# Mutating a nanobody against an EthD domain-containing protein

The target was an EthD domain-containing protein from Chloroflexota.

Target sequence, possibly a single domain of the protein: MARISPGAARHMYKMIFGAKRKAGMSRDEFGRYWTTTHADKARKVPGIKRYVINLAPDLSGSGREMAYDGFAEAWFETEEDMRASNRSPELRIVLDDEPNLFDLSTRFSVIVQEHVIIE

Starting nanobody, numbered sequentially rather than by an antibody scheme: QVQLVETGGGLVQAGGSLRLSCAASGNFFFLLTMGWFRQAPGKQRELVAAINIYGDIKYADSVKGRFTISRDNTKGSVYLQMNSLKPEDTAVYYCAATNFASFKGAFIYWGRGTQVTVSS

Backbone model:
């Protein structure tokens, strides 16, 4: 009975961000830039509990163009942590760097609540 | 989710000014592209101005030089300063938002609108 209630300790917010790489950037350059240079800026953003970069696999041998080249996930423990992140100068530095690797015309982001179905 | 509430509409004489405000409730404002749309009676809703998370701005040609959009991410508000108003600016003005940085993205959050009436 009491176990069907939402867990009081860990109701996190998650941001999912997605984009294609900028024109003229190879997939290898994109992956290296995102996971090193760009990620080093992202590490400094306050309020993020967990941050994961997901690179789309290279499927060019299949003849298919991927809709996105990757997705980032950021977890926030509280709404206040998310607000602190949003107003931080460190986030502005990250956003200012995004044109160096992303096609901004494809960029989207959403806030979601994570519901873990299988651990 | 996000709720958007417009204020600042009203009646003004041609040549006058109004400032519209849109208060966004919710903690997602900083991720959104914000826009102002308007709809005059018998016409299609049209984009007036938009501003994305990077500070890029788009205006309809009919309002360039007269209207200024701005946002305050700390307050969760977006504003439309409307100067040199003309009778053809008469419309219901809507605050709207999209999760996409592109101004071509579908705007999916909408306010209820505020009436702007410009008399000759």
């Amino acid at each position: 009975m009491a176990r069907i209630s939402p867990g009081a300790a860990r109701h996190m917010y998650k941001m999912i961000f997605g984009a294609k790489r900028k024109a003229g950037m190879s997939r290898d350059e994109f992956g290296r830039y995102w996971t090193t240079t760009h990620a080093d800026k992202a590490r400094k953003v306050p309020g993020i509990k967990r941050y994961v970069i997901n690179l789309a696999p290279d499927l060019s041998g299949s003849g298919r163009e991927m809709a996105y080249d990757g997705f980032a996930e950021a977890w926030f423990e509280t709404e206040e942590d998310m607000r602190a992140s949003n107003r931080s100068p460190e986030l502005r530095i990250v956003l200012d760097d995004e044109p160096n690797l992303f096609d901004l015309s494809t960029r989207f982001s959403v806030i979601v609540q994570e519901h873990v179905i299988i651990e | 989710q996000v709720q958007l509430v417009e204020t600042g509409g009203g009646l003004v004489q041609a040549g006058g000014s109004l400032r519209l405000s849109c208060a966004a409730s919710g903690n997602f404002f900083f991720l959104l592209t914000m826009g102002w749309f308007r709809q005059a009676p018998g016409k299609q809703r049209e984009l007036v101005a938009a501003i994305n998370i990077y500070g890029d701005i788009k205006y309809a040609d009919s309002v360039k030089g007269r209207f200024t959009i701005s946002r305050d991410n700390t307050k969760g508000s977006v504003y439309l300063q409307m100067n040199s108003l003309k009778p053809e600016d008469t419309a219901v003005y809507y605050c709207a938002a999209t999760n996409f940085a592109s101004f071509k993205g579908a705007f999916i959050y909408w306010g209820r609108g505020t009436q702007v009436t410009v008399s000759s």

All structures and outcomes below came from a prediction model, and no binding was measured.

## Round 1: Y54D

With Y54D, the binder ranked far below the running best, here the starting design, in predicted binding. The binder's Tyr54, in CDR2, had rested against target Leu95, Glu98, Leu104 and Arg107 and hydrogen-bonded to Glu98 and Arg107. The mutant could not be placed reliably on the target. Aspartate probably lacked the reach and nonpolar surface for this site, and its charge may have clashed with Glu98. Tyr54 stayed.

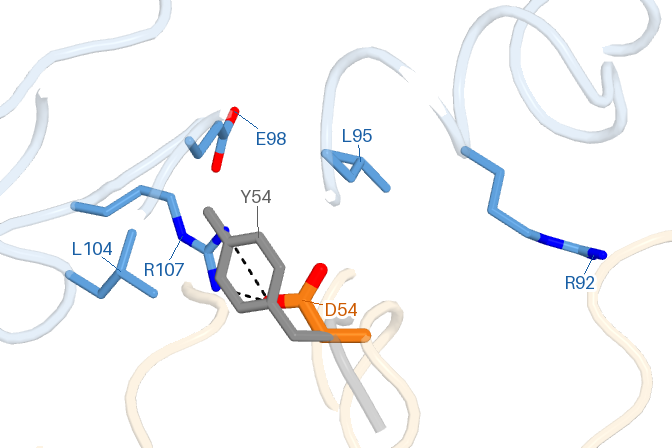
Y54D beside target Leu95, Glu98, Leu104 and Arg107, with the old side chain gray, the new one orange and target residues blue. Only one of the repeated predictions is pictured each time, with dashes for its possible hydrogen bonds; the text counts only contacts that most of the models share.

## Round 2: I57T

There was reason to expect that I57T would make binding weaker. Ile57 of CDR2 had no consistent contact with the target, yet the threonine variant's pose was uncertain. The contacts did not explain the result, and the mutation was dropped.

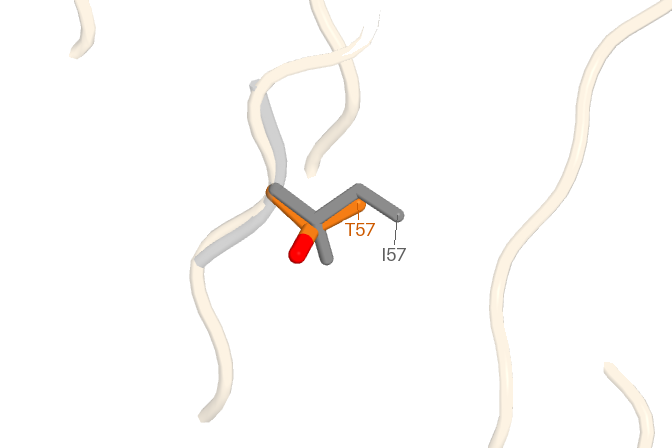
I57T laid onto the earlier pose, with no target residue close enough to draw.

## Round 3: L31Y

The model output for L31Y was improved binding. In CDR1, Leu31 had touched the target's strand residues Met15 and Ile111. Tyrosine kept both, reached target Asn86 with a hydrogen bond, and made another through its backbone to target Ser109. The binder's Ile53 also met target Leu95. A ring with a polar tip seemed to suit this pose, bridging nonpolar strand residues and a polar helix residue. L31Y entered the running best.

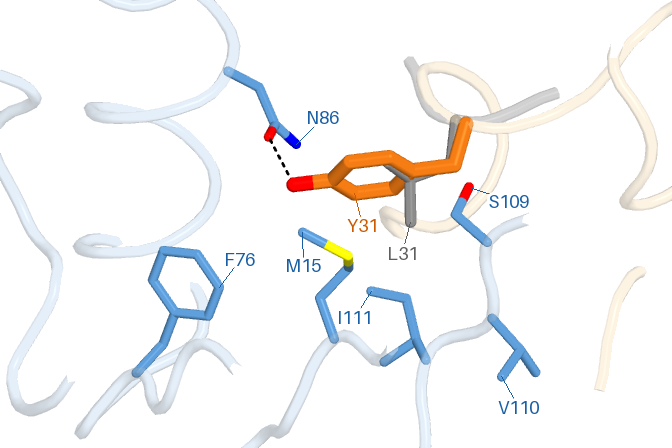
L31Y among target Met15, Asn86, Ser109 and Ile111.

## Round 4: F30D and N99D

With F30D and N99D, the binder fell far below the running best in predicted binding. Phe30 of CDR1 had lain against target Asn86, Leu91 and Leu95, while Asn99 of CDR3 had hydrogen-bonded to the backbone of target Ser109. No dependable pose remained. Aspartate is costly to bury beside leucines and cannot donate hydrogen bonds as asparagine does, so either mutation could have been responsible. Neither was kept.

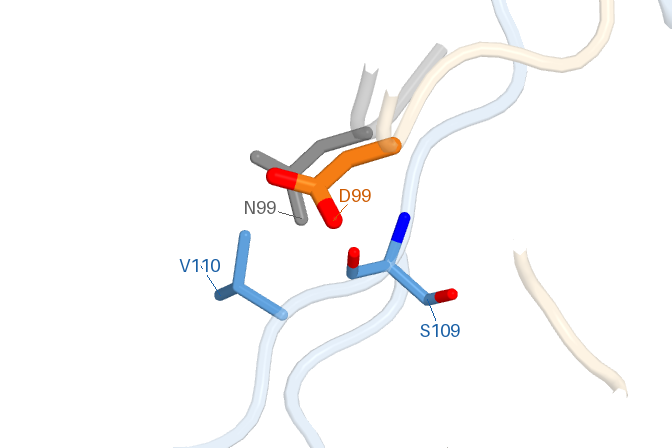
N99D next to target Ser109 and Val110.

## Round 5: Y31I

Y31I was expected to make binding much weaker. The binder's Tyr31 had contacted target Met15, Asn86 and Ile111, and with isoleucine the model could not settle on a pose. Losing the ring and the hydrogen bond to Asn86 may have contributed. The original leucine had managed without either, however, so isoleucine's branching near the backbone may also have mattered in this setting. Tyr31 remained.

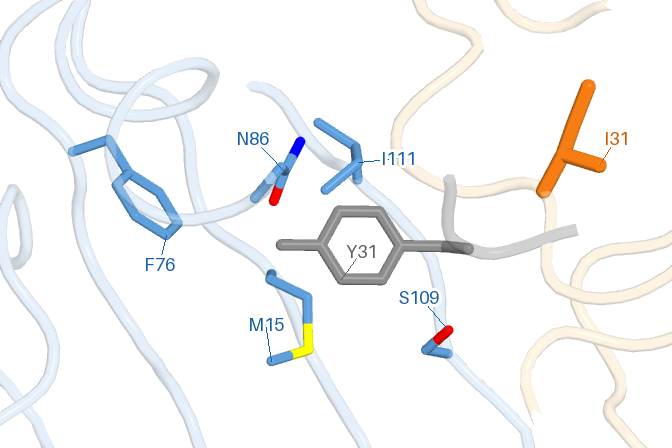
Y31I laid onto the earlier pose, near target Met15, Asn86 and Ile111.

## Round 6: Y54W and S102L

For Y54W with S102L, the model indicated severely impaired binding. The binder's Tyr54 had been hydrogen-bonded to target Glu98 and Arg107, and Ser102 of CDR3 had sat against target Ser105. The double mutant had no trustworthy placement. Both replacements added bulk and removed a hydroxyl, and this round could not separate their effects. Both were discarded.

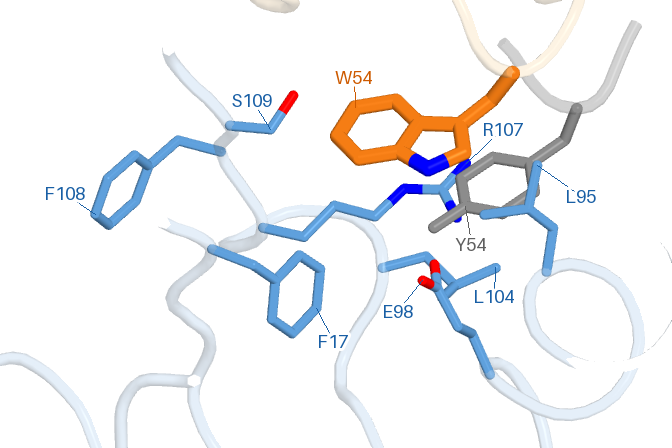
Y54W among target Leu95, Glu98, Leu104 and Arg107.

## Round 7: I108D

With I108D, predicted binding ranked far below that of the running best. The binder's Ile108, in CDR3, had no persistent target contact, but the mutant's pose became unreliable. The isoleucine may have supported the loop from within the nanobody, though the interface contacts offered no explanation. Ile108 was retained.

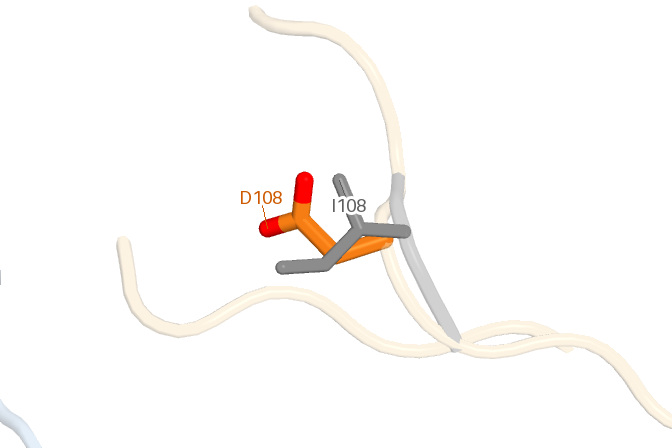
I108D laid onto the earlier pose, with no target residue within drawing range.

## Round 8: F100E

There was reason to expect weaker binding from F100E. Phe100 of CDR3 had leaned on the target's strand residue Phe108, whereas glutamate only grazed Phe108 and Arg107. Nearby, the binder's Asn99 lost a hydrogen bond to the target Ser109 backbone, and its Ala101 no longer nestled against Arg107. A negative charge near that arginine apparently could not make up for the ring. The mutation was not kept.

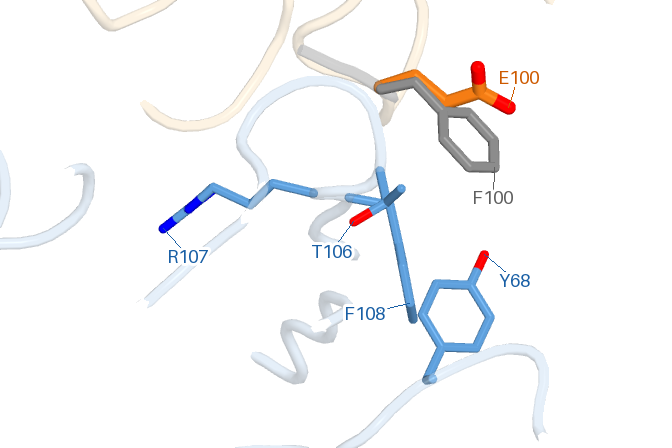
F100E near target Arg107 and Phe108.

## Round 9: F100N

The model output for F100N was impaired binding. Asparagine gave up the contact with target Phe108 and only brushed target Arg107, and the binder's Ala101 again lost its close fit against that arginine. Since a neutral replacement also suffered, the missing ring looked a likelier cause than charge alone. Phe100 stayed.

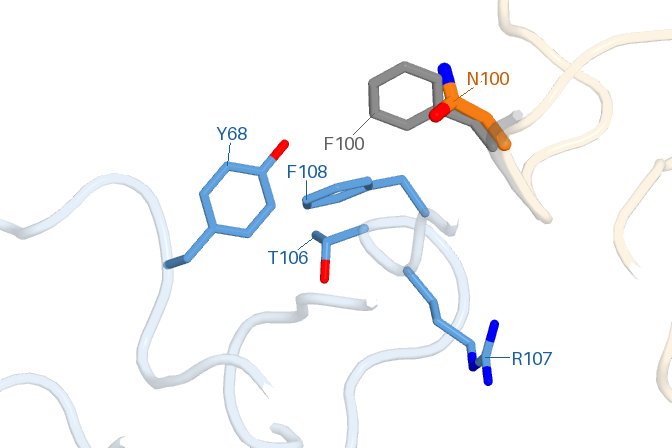
F100N near target Arg107 and Phe108.

## Round 10: F100S

With F100S, the binder was predicted to rank below the running best. Serine made only glancing contact with target Ser105, Arg107 and Phe108. Together with glutamate and asparagine, it suggested that binder position 100 needed a broad aromatic face to cover target Phe108. Serine was set aside.

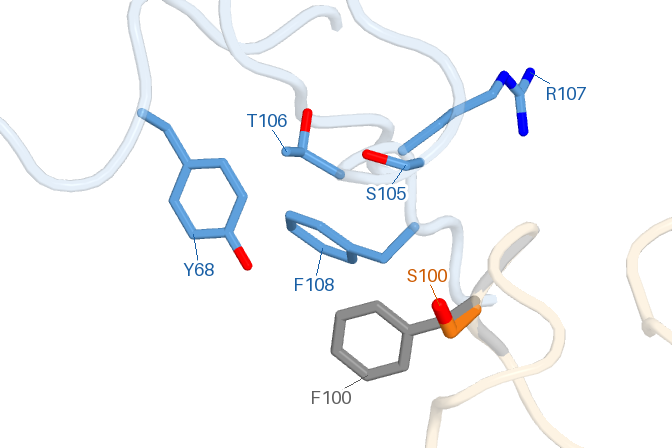
F100S near target Ser105, Arg107 and Phe108.

## Round 11: A106P

A106P was expected to make binding stronger. Neither alanine nor proline at this CDR3 position contacted the target consistently, so the contacts did not account for the gain. Proline restricts the backbone and may have steadied the loop in a useful shape. A106P joined L31Y in the running best.

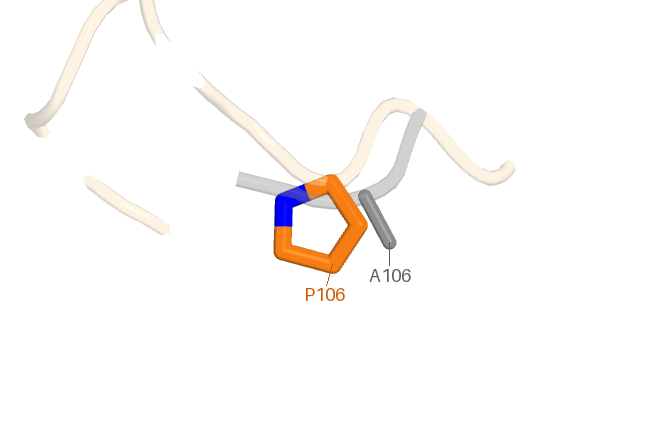
A106P, with no target residue near enough to show.

## Round 12: F28Y

For F28Y, the model indicated essentially unaltered binding. Phe28 of CDR1 had touched target Ile111, and tyrosine did the same. The ring presumably supplied the contact, while the added hydroxyl found no hydrogen-bond partner on the target. The running best kept Phe28.

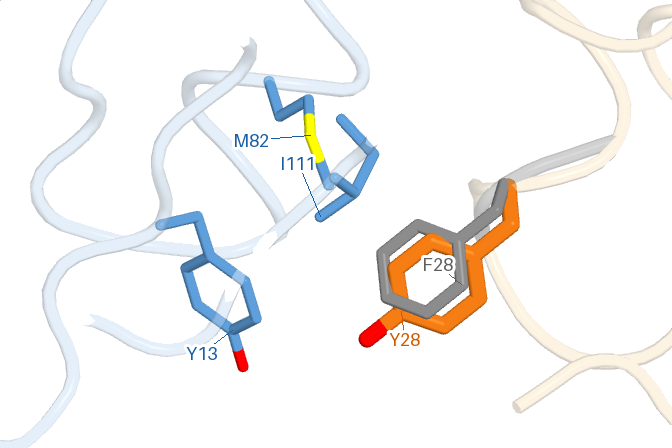
F28Y beside target Tyr13, Met82 and Ile111.

## Round 13: Y54W

With Y54W alone, the binder ranked far below the running best in predicted binding. Tyrosine's fit against target Leu95 and Leu104 and its hydrogen bonds to target Glu98 and Arg107 gave way to an unresolved pose. Tryptophan therefore needed no help from S102L to do damage. Given the aspartate result too, the site seemed to require tyrosine's particular size and hydroxyl, beyond mere polarity or aromaticity. Tyr54 was preserved.

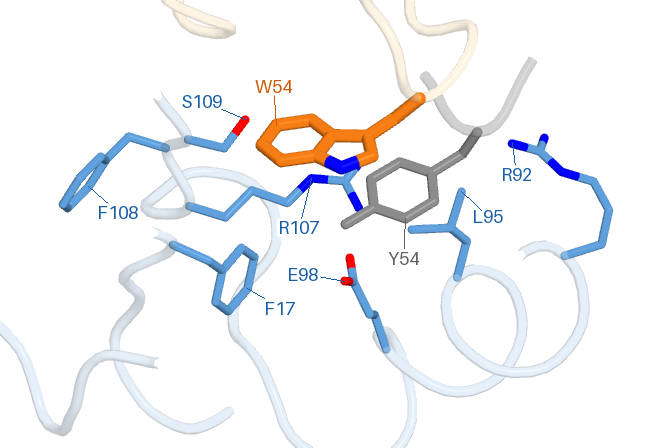
Y54W surrounded by target Leu95, Glu98 and Arg107.

## Round 14: A101G and S102T

There was reason to expect that A101G with S102T would weaken binding greatly. In CDR3, glycine kept Ala101's backbone hydrogen bond with target Arg107 but lost the snug contact with that residue. Threonine met target Ser105 only faintly, where Ser102 had fitted closely. Glycine may have loosened the loop, or threonine's extra methyl may have pushed it away; the effects were not separated. Neither was carried forward.

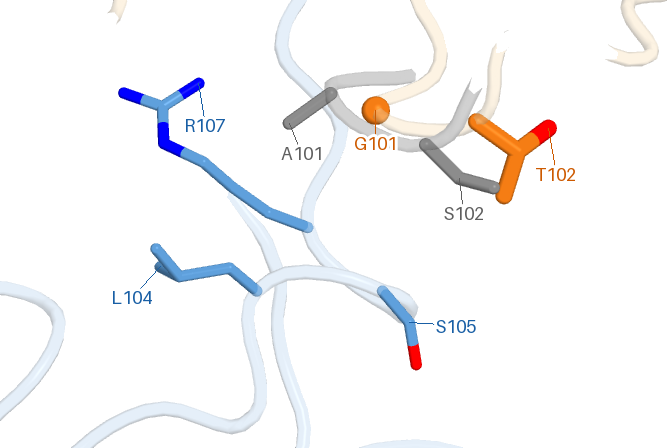
A101G and S102T alongside target Leu104, Ser105 and Arg107.

## Round 15: Y31T

The model output for Y31T was impaired binding. In the running best, Tyr31 touched target Met15 and Asn86 and hydrogen-bonded to the latter. Threonine touched target Ile111 instead, while the binder's Asn27 and Ile53 lost their contacts with target Met82 and Leu95, respectively. Its hydroxyl was probably too close to the backbone to stand in for tyrosine's. Tyr31 stayed.

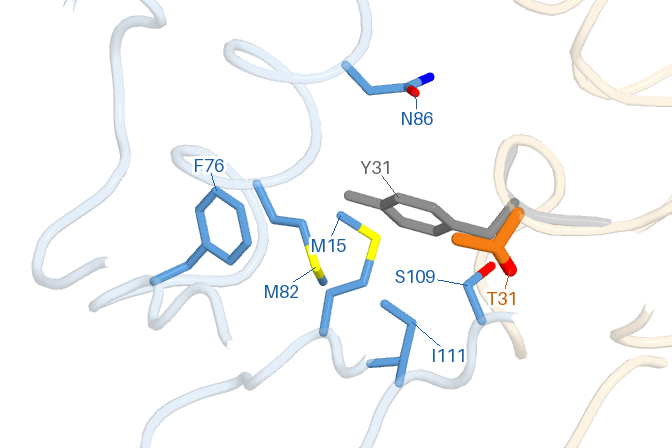
Y31T near target Met15, Asn86 and Ile111.

## Round 16: F30S

With F30S, the binder slipped below the running best in predicted binding. The binder's Phe30 had covered target Asn86, Leu91 and Leu95, but serine only skimmed Asn86. The binder's Ile53 left Leu95, gaining contact with target Arg107 and a backbone hydrogen bond to target Arg92. These gains apparently did not offset uncovering the leucines, and Phe30 was kept.

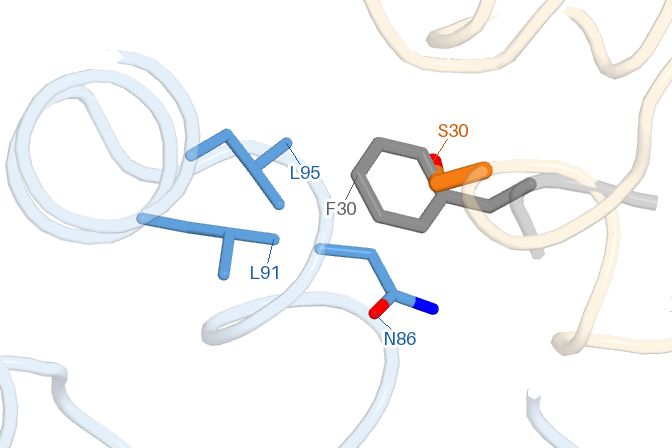
F30S facing target Asn86, Leu91 and Leu95.

## Round 17: I53R

I53R was expected to make binding much weaker. Ile53 of CDR2 had made a nonpolar contact with target Leu95. Arginine instead brought its positive charge close to target Arg107, and the binder's Asn27 lost touch with target Met82. Repulsion, added to the lost leucine contact, was a plausible cause. Ile53 remained.

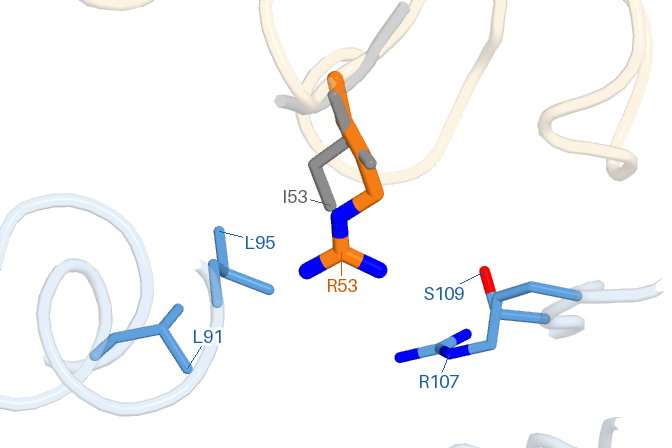
I53R near target Leu95 and Arg107.

## Round 18: Y31I and F100Y

For Y31I with F100Y, the model indicated improved binding. The binder's Tyr100 rested on target Phe108 as phenylalanine had, while Ile31 gave up Tyr31's contacts with target Met15 and Asn86 and made no lasting ones of its own. The pose shifted. In CDR1, Phe29 now lay against target Met82, Arg83 and Asn86, Phe28 left target Ile111, and Phe30 left target Asn86 and Leu91.

Y31I alone had been very harmful in round 5, before Pro106 was present, so its effect appeared to depend on its surroundings. The rearranged CDR1 may explain the gain, but neither mutation could be credited separately. Both entered the running best.

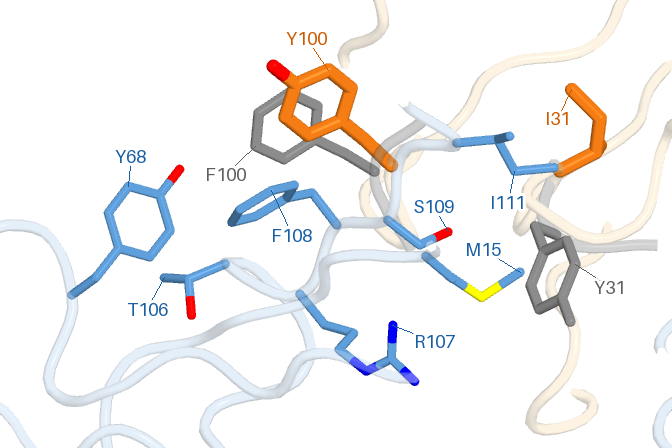
Y31I and F100Y with target Met15, Arg107, Phe108 and Ile111.

## Round 19: N99A and Y100F

With N99A and Y100F, the binder was predicted to rank below the running best. In CDR3, Ala99 kept the backbone-to-backbone hydrogen bond with target Ser109 but lost the one made by asparagine's side chain. Phe100 still met target Phe108, and the binder's Asn27 lost contact with target Met82. The missing hydrogen bond was a plausible cause, although removing Tyr100's hydroxyl could also have mattered. Neither mutation was adopted.

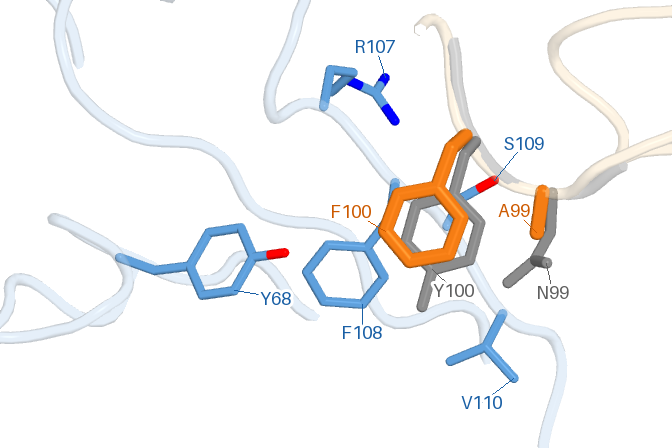
N99A and Y100F beside target Phe108, Ser109 and Val110.

## The final design

The best design overall came from round 18 and differed from the start by L31I, F100Y and A106P. Its predicted binding was far better, and its interface was modelled with confidence.

Final sequence: QVQLVETGGGLVQAGGSLRLSCAASGNFFFILTMGWFRQAPGKQRELVAAINIYGDIKYADSVKGRFTISRDNTKGSVYLQMNSLKPEDTAVYYCAATNYASFKGPFIYWGRGTQVTVSS

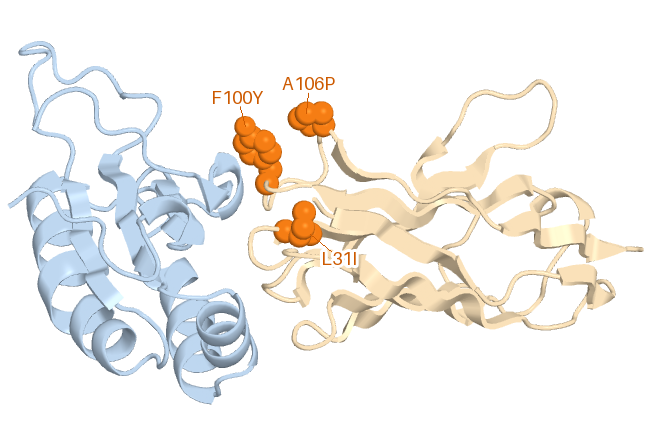
The final complex, with the target pale blue, the binder pale orange and the side chains that differ from the start as orange spheres.

## What the target wanted from a binder

In CDR2, the predictions favored tyrosine at position 54, lying against target Leu95 and Leu104 and hydrogen-bonding to Glu98 and Arg107. Beside it, they favored nonpolar Ile53 against target Leu95.

In CDR3, they favored backbone hydrogen bonds from Asn99 and Ala101 to target Ser109 and Arg107, with an aromatic ring at position 100 over target Phe108. Asparagine at 99 and the small Ala101 and Ser102 were worth keeping, although they were only ever mutated in pairs. Away from the target, the binder's Pro106, Ile57 and Ile108 were also preferred.

In CDR1, the predictions favored aromatic side chains whose partners depended on the pose. In the final model, Phe29 covered target Met82, Arg83 and Asn86, while Phe30 lay along target Ser109, Val110 and Ile111. Position 31 did best as tyrosine in the earlier pose, and isoleucine was favored only alongside Tyr100 and Pro106.

The predictions argued against aspartate or tryptophan at binder position 54, a positive charge at 53 near target Arg107, polar replacements for the rings at 30 and 100, and any assumption that a residue without target contacts was free to change.